Mutating a minibinder against an outer membrane lipoprotein-sorting protein

The binder covers a largely hydrophobic patch of β-sheet, together with the loops and a helical tryptophan around its rim. This surface belongs to an outer membrane lipoprotein-sorting protein from Gammaproteobacteria.

Target sequence: MTLIDSQGQQASRQLRVQNLEYPEGEKSLMVFDTPRDVRGSALLSYTHPVGDDEQWLFLPAIKRVKQIGARNKSGPFMASEFAFEDIVTPFWQKFTYAGISQNELNGLACHVLERSPNDKNSGYSKQRLWIDHEHLLVRQIEYFDRRGELLKVYTADGFTQHNQQHWRPASMHMRNVQNGRQTKLEWRDYRFAQGLSDRDFSQNALLRAR

Starting minibinder, 75 residues: MSMEEYFELLLREGLEELEKVDGDEEFERIINKQLDRLTRFYEERRTYSQPDFSVIYLLLRSLFKDFVKKKKERQ

A model of the two together, with the target as the first chain:
């Protein structure tokens, strides 16, 4: 994870992410490894197709777990351009879809789909998704703030298929057009079928994530 | 057969059926049938993660809804 301020100054962080998928939702644990000032910070997320998502942030400097309240889901995750609501699985039940068109993104043919979060606590009035025709991958998301103005643009690149099942990007980029800040996520060492269970995504796992 | 190939198959078949019928009940029946087929295909194969499938699900639904809207405008 690379944070880039409006003047181009950069701060880098290394993190590990693990996920567990099941028919009724998803669990996720993010753990920061470097630098020292964020080391051991961790986010546990339980995502539900129906009902509120649940998120807990552990901050080792104060040795506290903070539950992210519904009113705070639009807040920045660890000073990045990703909000807490961007970290969870965007299950289709959480959105109202309207309008579809066809357009190109850098010569790539895309479906252009608009969706609006159903949750009134969302920081977004709508999102515009660019989905390629060939592999049905989300290449870009435009986020609009509560006033309907363009806030930030997400792009994903370097998609590869793992285990003949999973498309994953090598990079994710969020650019805030209102303040000029950016966040880049560069992903490597994707591993699948690691024998993870609910125990690996417990409150104890959150506190012991190091 | 890939999820992309099956998506195209479900889309083509669904649009052909939607053209042949009228009435909101018949439209919803066909749309829900095709979405159920997509969901079963995903569950049996798990080609995509849960987030990616959610996008593909709503994409198919939106294409059918748009077709119905345009069909009604022609009548």
């Amino acid at each position: 994870m690379t944070l880039i301020d409006s003047q181009g100054q950069q701060a880098s962080r290394q993190l590990r992410v693990q996920n567990l998928e099941y028919p009724e939702g998803e669990k996720s644990l993010m753990v920061f490894d470097t630098p020292r000032d964020v080391r051991g910070s961790a986010l546990l997320s339980y995502t539900h197709p129906v009902g509120d998502d649940e998120q807990w942030l552990f901050l080792p400097a104060i040795k506290r777990v903070k539950q992210i309240g519904a009113r705070n889901k639009s807040g920045p995750f660890m000073a990045s351009e990703f909000a807490f609501e961007d970290i969870v699985t965007p299950f289709w039940q959480k959105f109202t879809y309207a309008g579809i068109s066809q357009n190109e993104l850098n010569g790539l043919a895309c479906h252009v789909l608009e969706r609006s979060p159903n949750d009134k606590n969302s920081g977004y009035s709508k999102q515009r998704l660019w989905i390629d025709h060939e592999h049905l991958l989300v290449r870009q998301i435009e986020y609009f703030d509560r006033r309907g103005e363009l806030l930030k643009v997400y792009t994903a690149d370097g998609f590869t298929q793992h285990n003949q099942q999973h498309w994953r990007p090598a990079s994710m980029h969020m650019r805030n057009v209102q303040n000029g800040r950016q966040t880049k996520l560069e992903w490597r060492d994707y591993r699948f079928a690691q024998g993870l269970s609910d125990r690996d995504f417990s409150q104890n796992a959150l506190l012991r994530a190091r | 057969m890939s999820m992309e190939e099956y998506f195209e198959l479900l889309l083509r078949e669904g649009l052909e059926e939607l053209e042949k019928v009228d009435g909101d009940e018949e439209f919803e029946r066909i749309i829900n049938k095709q979405l159920d087929r997509l969901t079963r295909f995903y569950e049996e194969r798990r080609t995509y993660s849960q987030p990616d499938f959610s996008v593909i699900y709503l994409l198919l639904r939106s294409l059918f809804k748009d077709f119905v809207k345009k069909k009604k405008e022609r009548q």

Binder helix 3 lies across the patch, with V55 and L59 against target I131 and its neighbours. One end sets Q50 beside target E21, and the other reaches target I100. Binder helix 1 and the loop before helix 3 meet the target loop containing H135 and L136.

All structures and binding effects here are computed, and none has been measured. Each step mutates the best design so far, called the template, and is compared with it.

1. L59I changes a helix 3 leucine that rests against target H111 and I131. The variant is predicted to bind more weakly, so leucine stays. Isoleucine keeps both partners, but binder S54 loses target F91 and binder V55 loses target L129. Branching close to the backbone may alter how the helix sits.

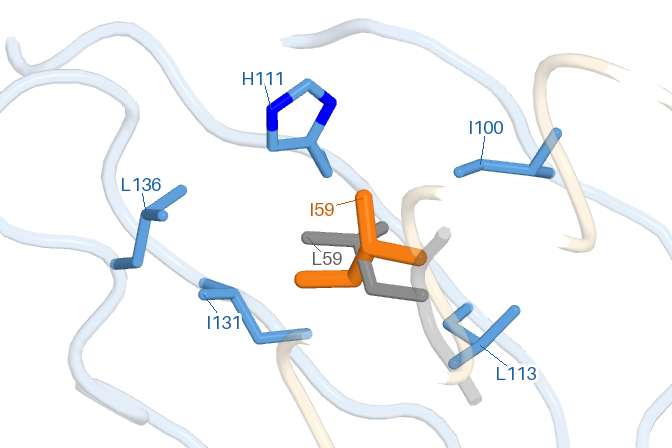
L59I near target H111 and I131, with the old side chain gray, the new one orange and target residues blue. These views use one predicted model apiece and draw its polar contacts as dashes; the text follows the consensus of the predictions, so the two can differ.

2. S54L replaces a small polar residue of helix 3 that touches target F91 and W92. Computed binding goes down, and the mutation is dropped. Leucine only grazes W92, while nearby binder Q50 loses its backbone hydrogen bond to target E21. Leucine's shape probably fits poorly here and disturbs the start of the helix.

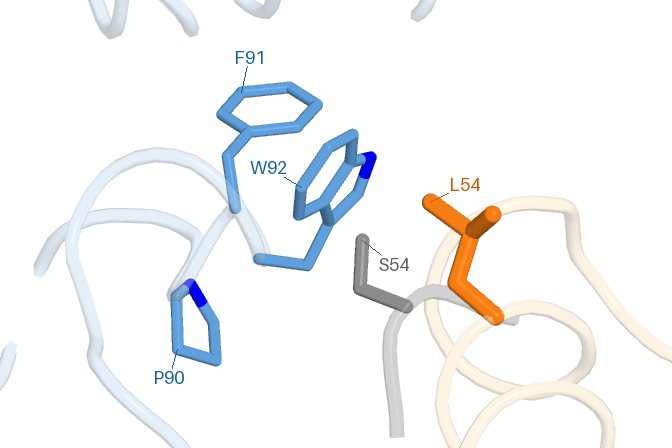
S54L beside target P90, F91 and W92.

3. D66M puts a long nonpolar side chain where a helix 3 aspartate meets target I100. Predicted affinity is far lower, and the template stands. The binder cannot be placed reliably in the model, so there are no contacts to explain the loss.

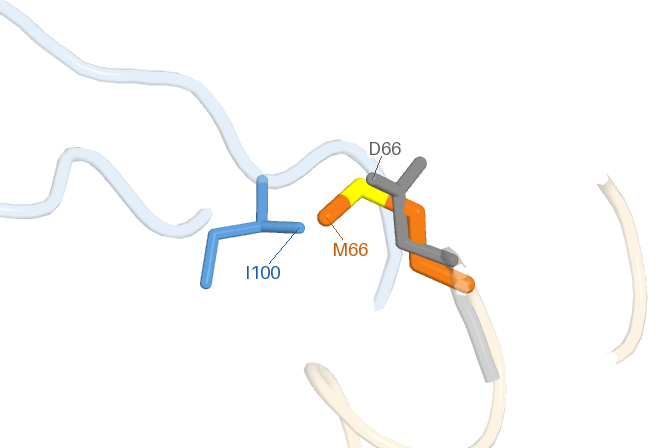
D66M and target I100.

4. L63Y exchanges a helix 3 leucine lying against target I100 and H111. This variant is predicted to bind much more tightly and becomes the template. Tyrosine keeps both contacts and hydrogen-bonds to H111, and farther off binder Q50 gains a hydrogen bond to target E26. A ring with a polar tip seems well matched to this partly polar stretch of sheet.

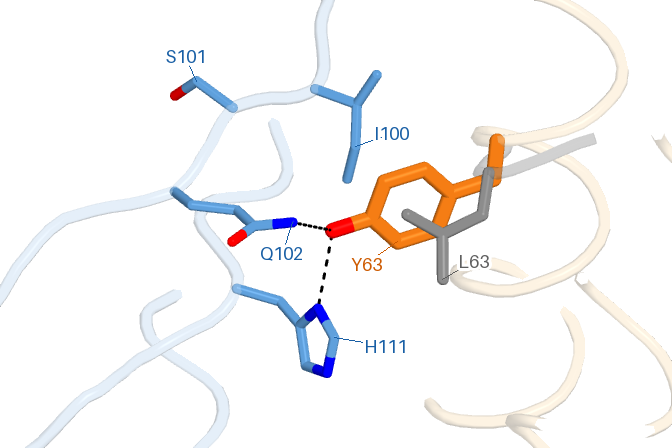
L63Y with target I100, S101, Q102 and H111.

5. L58A shortens a helix 3 side chain that, in the template, touches target W92, L113 and R115. The mutation is predicted to be helpful and is carried forward. Alanine sits against target Y97, while in the binder's loop T47 forms a backbone hydrogen bond with target W167 and Y48 meets the same tryptophan. Removing bulk may let the binder settle so that its loop engages this strand.

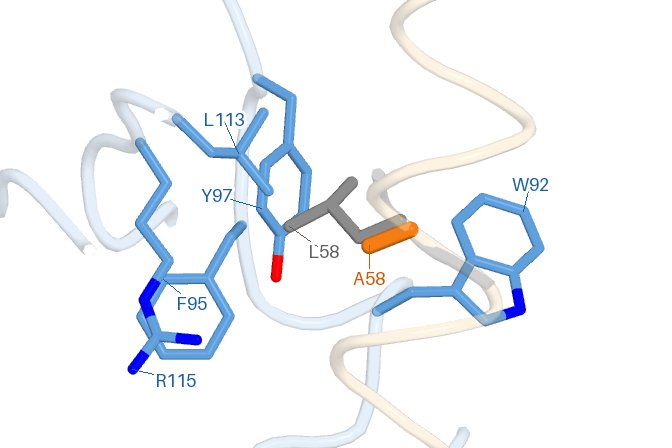
L58A among target W92, Y97, L113 and R115.

6. Q50K alters a glutamine at the start of helix 3 that contacts target F91 and hydrogen-bonds to target E21, E26 and the G25 backbone. It is predicted to impair binding and is set aside. Lysine retains E21 and F91 but trades the G25 and E26 bonds for one to the target Y22 backbone. Even beside two glutamates, a positive charge apparently cannot replace an amide that both donates and accepts hydrogen bonds.

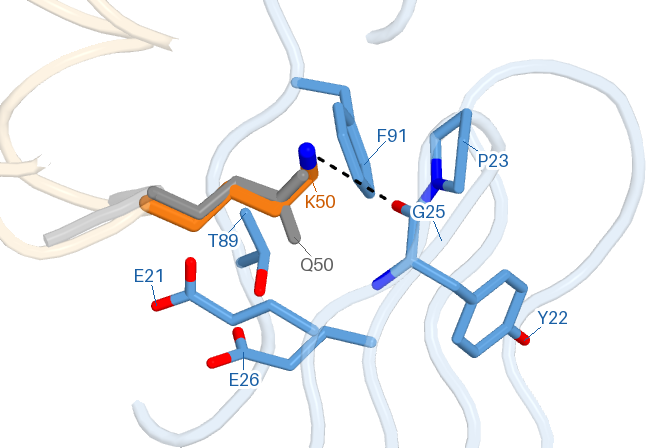
Q50K near target E21, Y22, G25, E26 and F91.

7. L59F enlarges the leucine now seated on target H111, L113 and I131. Computed binding goes down sharply, and leucine is retained. The ring also reaches target I100, but binder Y63 loses both its packing and its hydrogen bond with target H111. Phenylalanine probably crowds the tyrosine one helical turn away.

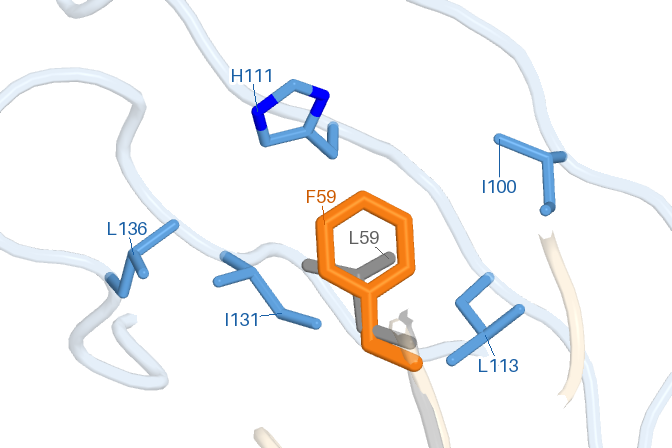
L59F among target I100, H111, L113 and I131.

8. Y57F removes the hydroxyl from a helix 3 tyrosine that leans on target W92. The change is predicted to be harmless, though without a gain it is not adopted. Phenylalanine makes the same contact, suggesting that the ring is the useful part.

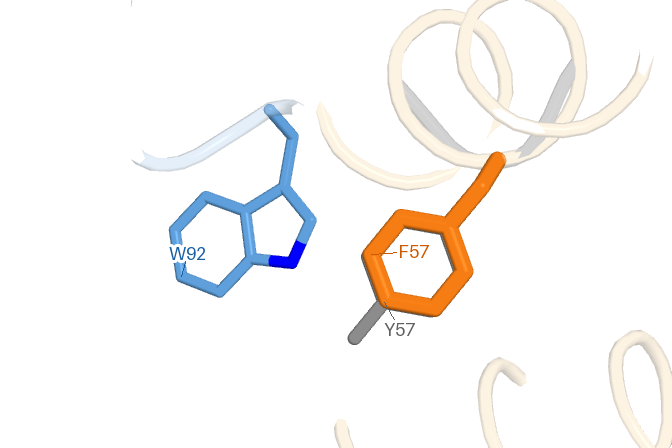
Y57F beside target W92.

9. E4A and L18F come together in helix 1. Binder E4 touches target E134, H135 and L136, with a hydrogen bond to H135, whereas binder L18 has no lasting target contact. Predicted affinity is about the same, and neither is kept. Alanine retains only L136, and F18 stays off the interface. The glutamate's extra contacts look dispensable, unless the two mutations offset each other.

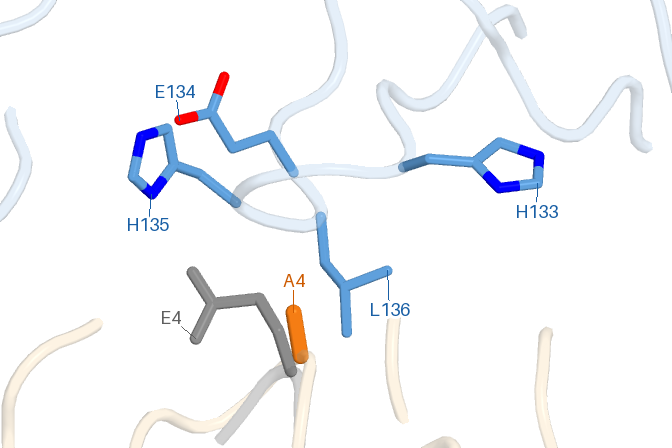
E4A next to target H133, E134, H135 and L136.

10. V55W places a large ring where a helix 3 valine nestles among target L129, I131 and V138. The variant is predicted to bind more weakly, so valine remains. Tryptophan hydrogen-bonds to the target L136 backbone but gives up L129, and binder R45 and T47 lose their backbone bonds to target Q165 and W167. The added bulk may lever the binder's loop away from that strand.

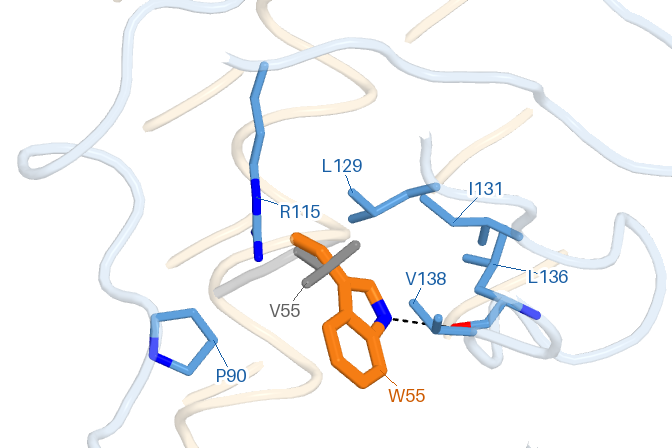
V55W among target L129, I131, L136 and V138.

11. E8Q neutralizes a helix 1 glutamate with no persistent partner on the target. Computed binding is essentially unchanged, and the template stays as it is. Glutamine merely brushes target H111, so the position is probably too peripheral for this swap to matter.

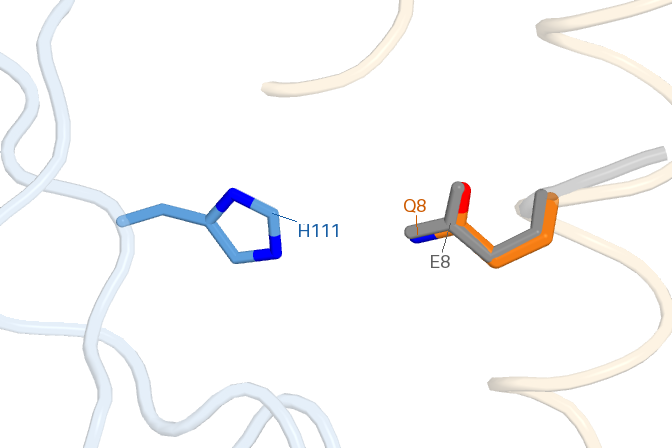
E8Q and target H111.

12. T47D and P51G change the binder's loop and the first turn of helix 3. T47 touches target Q165 and shares a backbone hydrogen bond with target W167, while P51 lies against target E26, T89 and P90. Predicted affinity is higher, and both mutations enter the template. Aspartate preserves the W167 bond, glycine makes only faint contact, and binder S54 now hydrogen-bonds to the backbone of target P90 and W92. Losing the proline ring may let the helix sit closer, but neither mutation is tested alone, so the credit belongs to the pair.

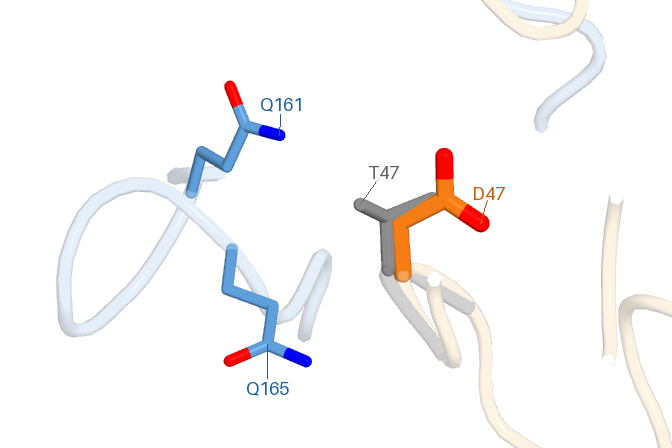
T47D near target Q161 and Q165.

13. M3W enlarges a helix 1 residue that just skims target L136. Predicted affinity hardly moves, and methionine stays. Tryptophan rests more fully on L136, but binder E4 loses that contact and binder S54 loses its bond to target P90. The gains and losses may cancel.

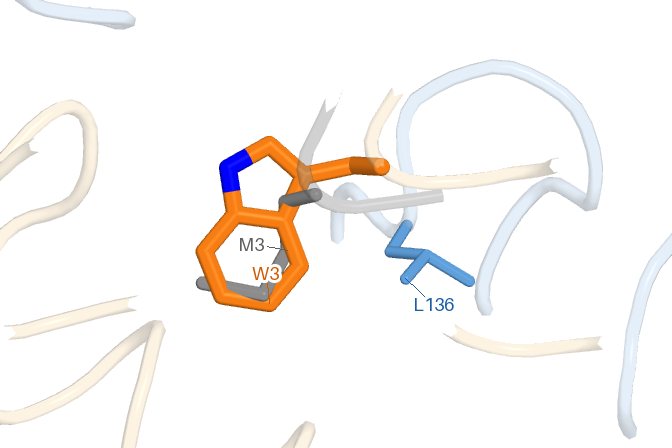
M3W beside target L136.

14. E4A is combined with S54F. Binder E4 touches target E134 and L136, and binder S54 contacts target F91 while hydrogen-bonding to the backbone on either side. Together they are predicted to be harmless, and the template is unchanged. Alanine keeps L136, and phenylalanine spreads over target T89, P90 and F91. Its flat ring may repay the lost hydrogen bonds with packing that leucine did not achieve in step 2, although the template and the second mutation complicate that comparison.

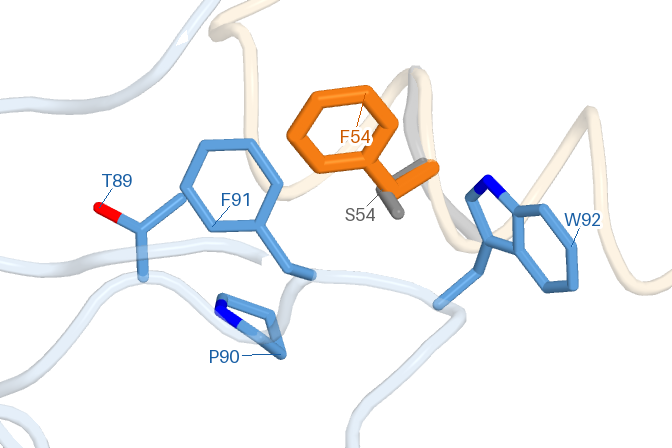
S54F with target T89, P90, F91 and W92.

15. Y48F and A58V are made together. The loop tyrosine hydrogen-bonds to the target H135 backbone and lies on target L137 and W167, and the alanine touches target Y97. The pair is predicted to be harmful and is discarded. F48 keeps the packing without the hydrogen bond, V58 adds contact with target W92, and binder L59 loses target I131. Either the missing hydroxyl or renewed bulk at 58 could be responsible, the latter being consistent with step 5.

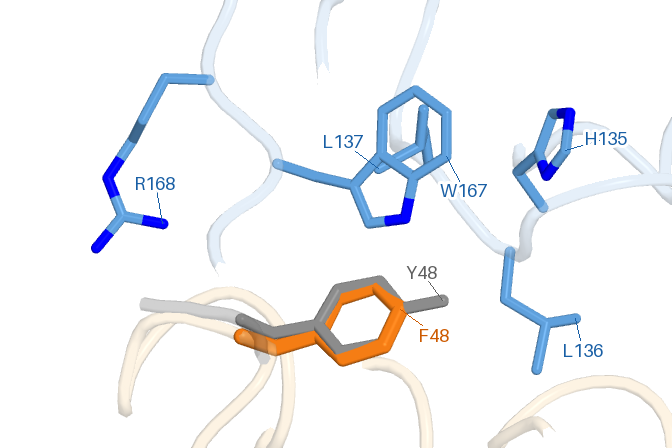
Y48F near target H135, L137 and W167.

16. R46H and D66A change a loop arginine whose backbone hydrogen-bonds to target H166 and the aspartate beside target I100. Computed binding holds steady, and neither is taken forward. Histidine keeps the backbone bond, while alanine scarcely reaches I100. The acid at 66 thus seems unnecessary, and the loss in step 3 more likely reflects methionine itself in that earlier template.

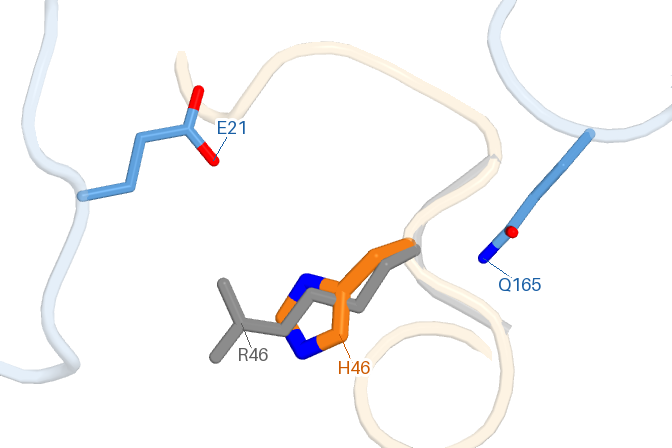
R46H with target E21 and Q165.

The best design overall is the template from step 12, carrying T47D, P51G, L58A and L63Y. It is predicted to bind much more tightly than the starting design, and its interface is modelled with confidence.

Final sequence: MSMEEYFELLLREGLEELEKVDGDEEFERIINKQLDRLTRFYEERRDYSQGDFSVIYALLRSYFKDFVKKKKERQ

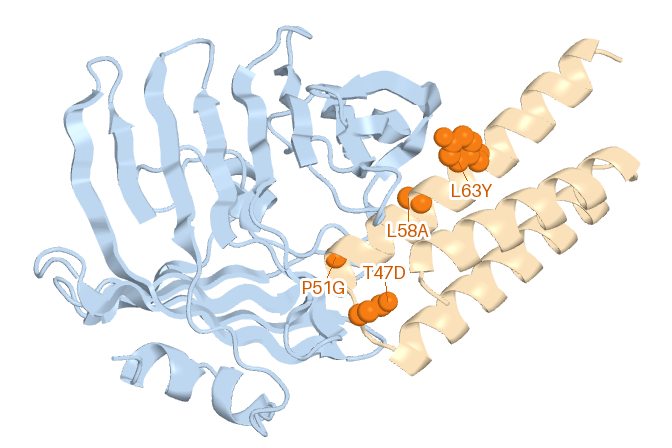
The final complex, with the target pale blue, the binder pale orange and side chains that differ from the start as orange spheres.

Against this target, the predictions favor a helix whose side chains are closely sized to the sheet. Binder positions 55 and 59 carry the hydrophobic centre around target I131, best served by valine and leucine among the residues tried. Position 63 favors tyrosine, which in the final model lies on target I100 and hydrogen-bonds to target Q102 and H111. Position 58 favors a small alanine, and position 50 a glutamine that bonds to target G25 and E26. Either tyrosine or phenylalanine at 57 can cover target W92.

At the rim, the predictions favor a binder loop that keeps its backbone bonds to target H166 and W167, with D47 and G51 as a pair and tyrosine the safer choice at 48. The mutations tried in helix 1 matter little. The ones to avoid are tryptophan at 55, isoleucine or phenylalanine at 59, lysine at 50, leucine at 54 or 58, and methionine at 66. On this surface, a new local contact is often a poor trade if it costs contacts elsewhere.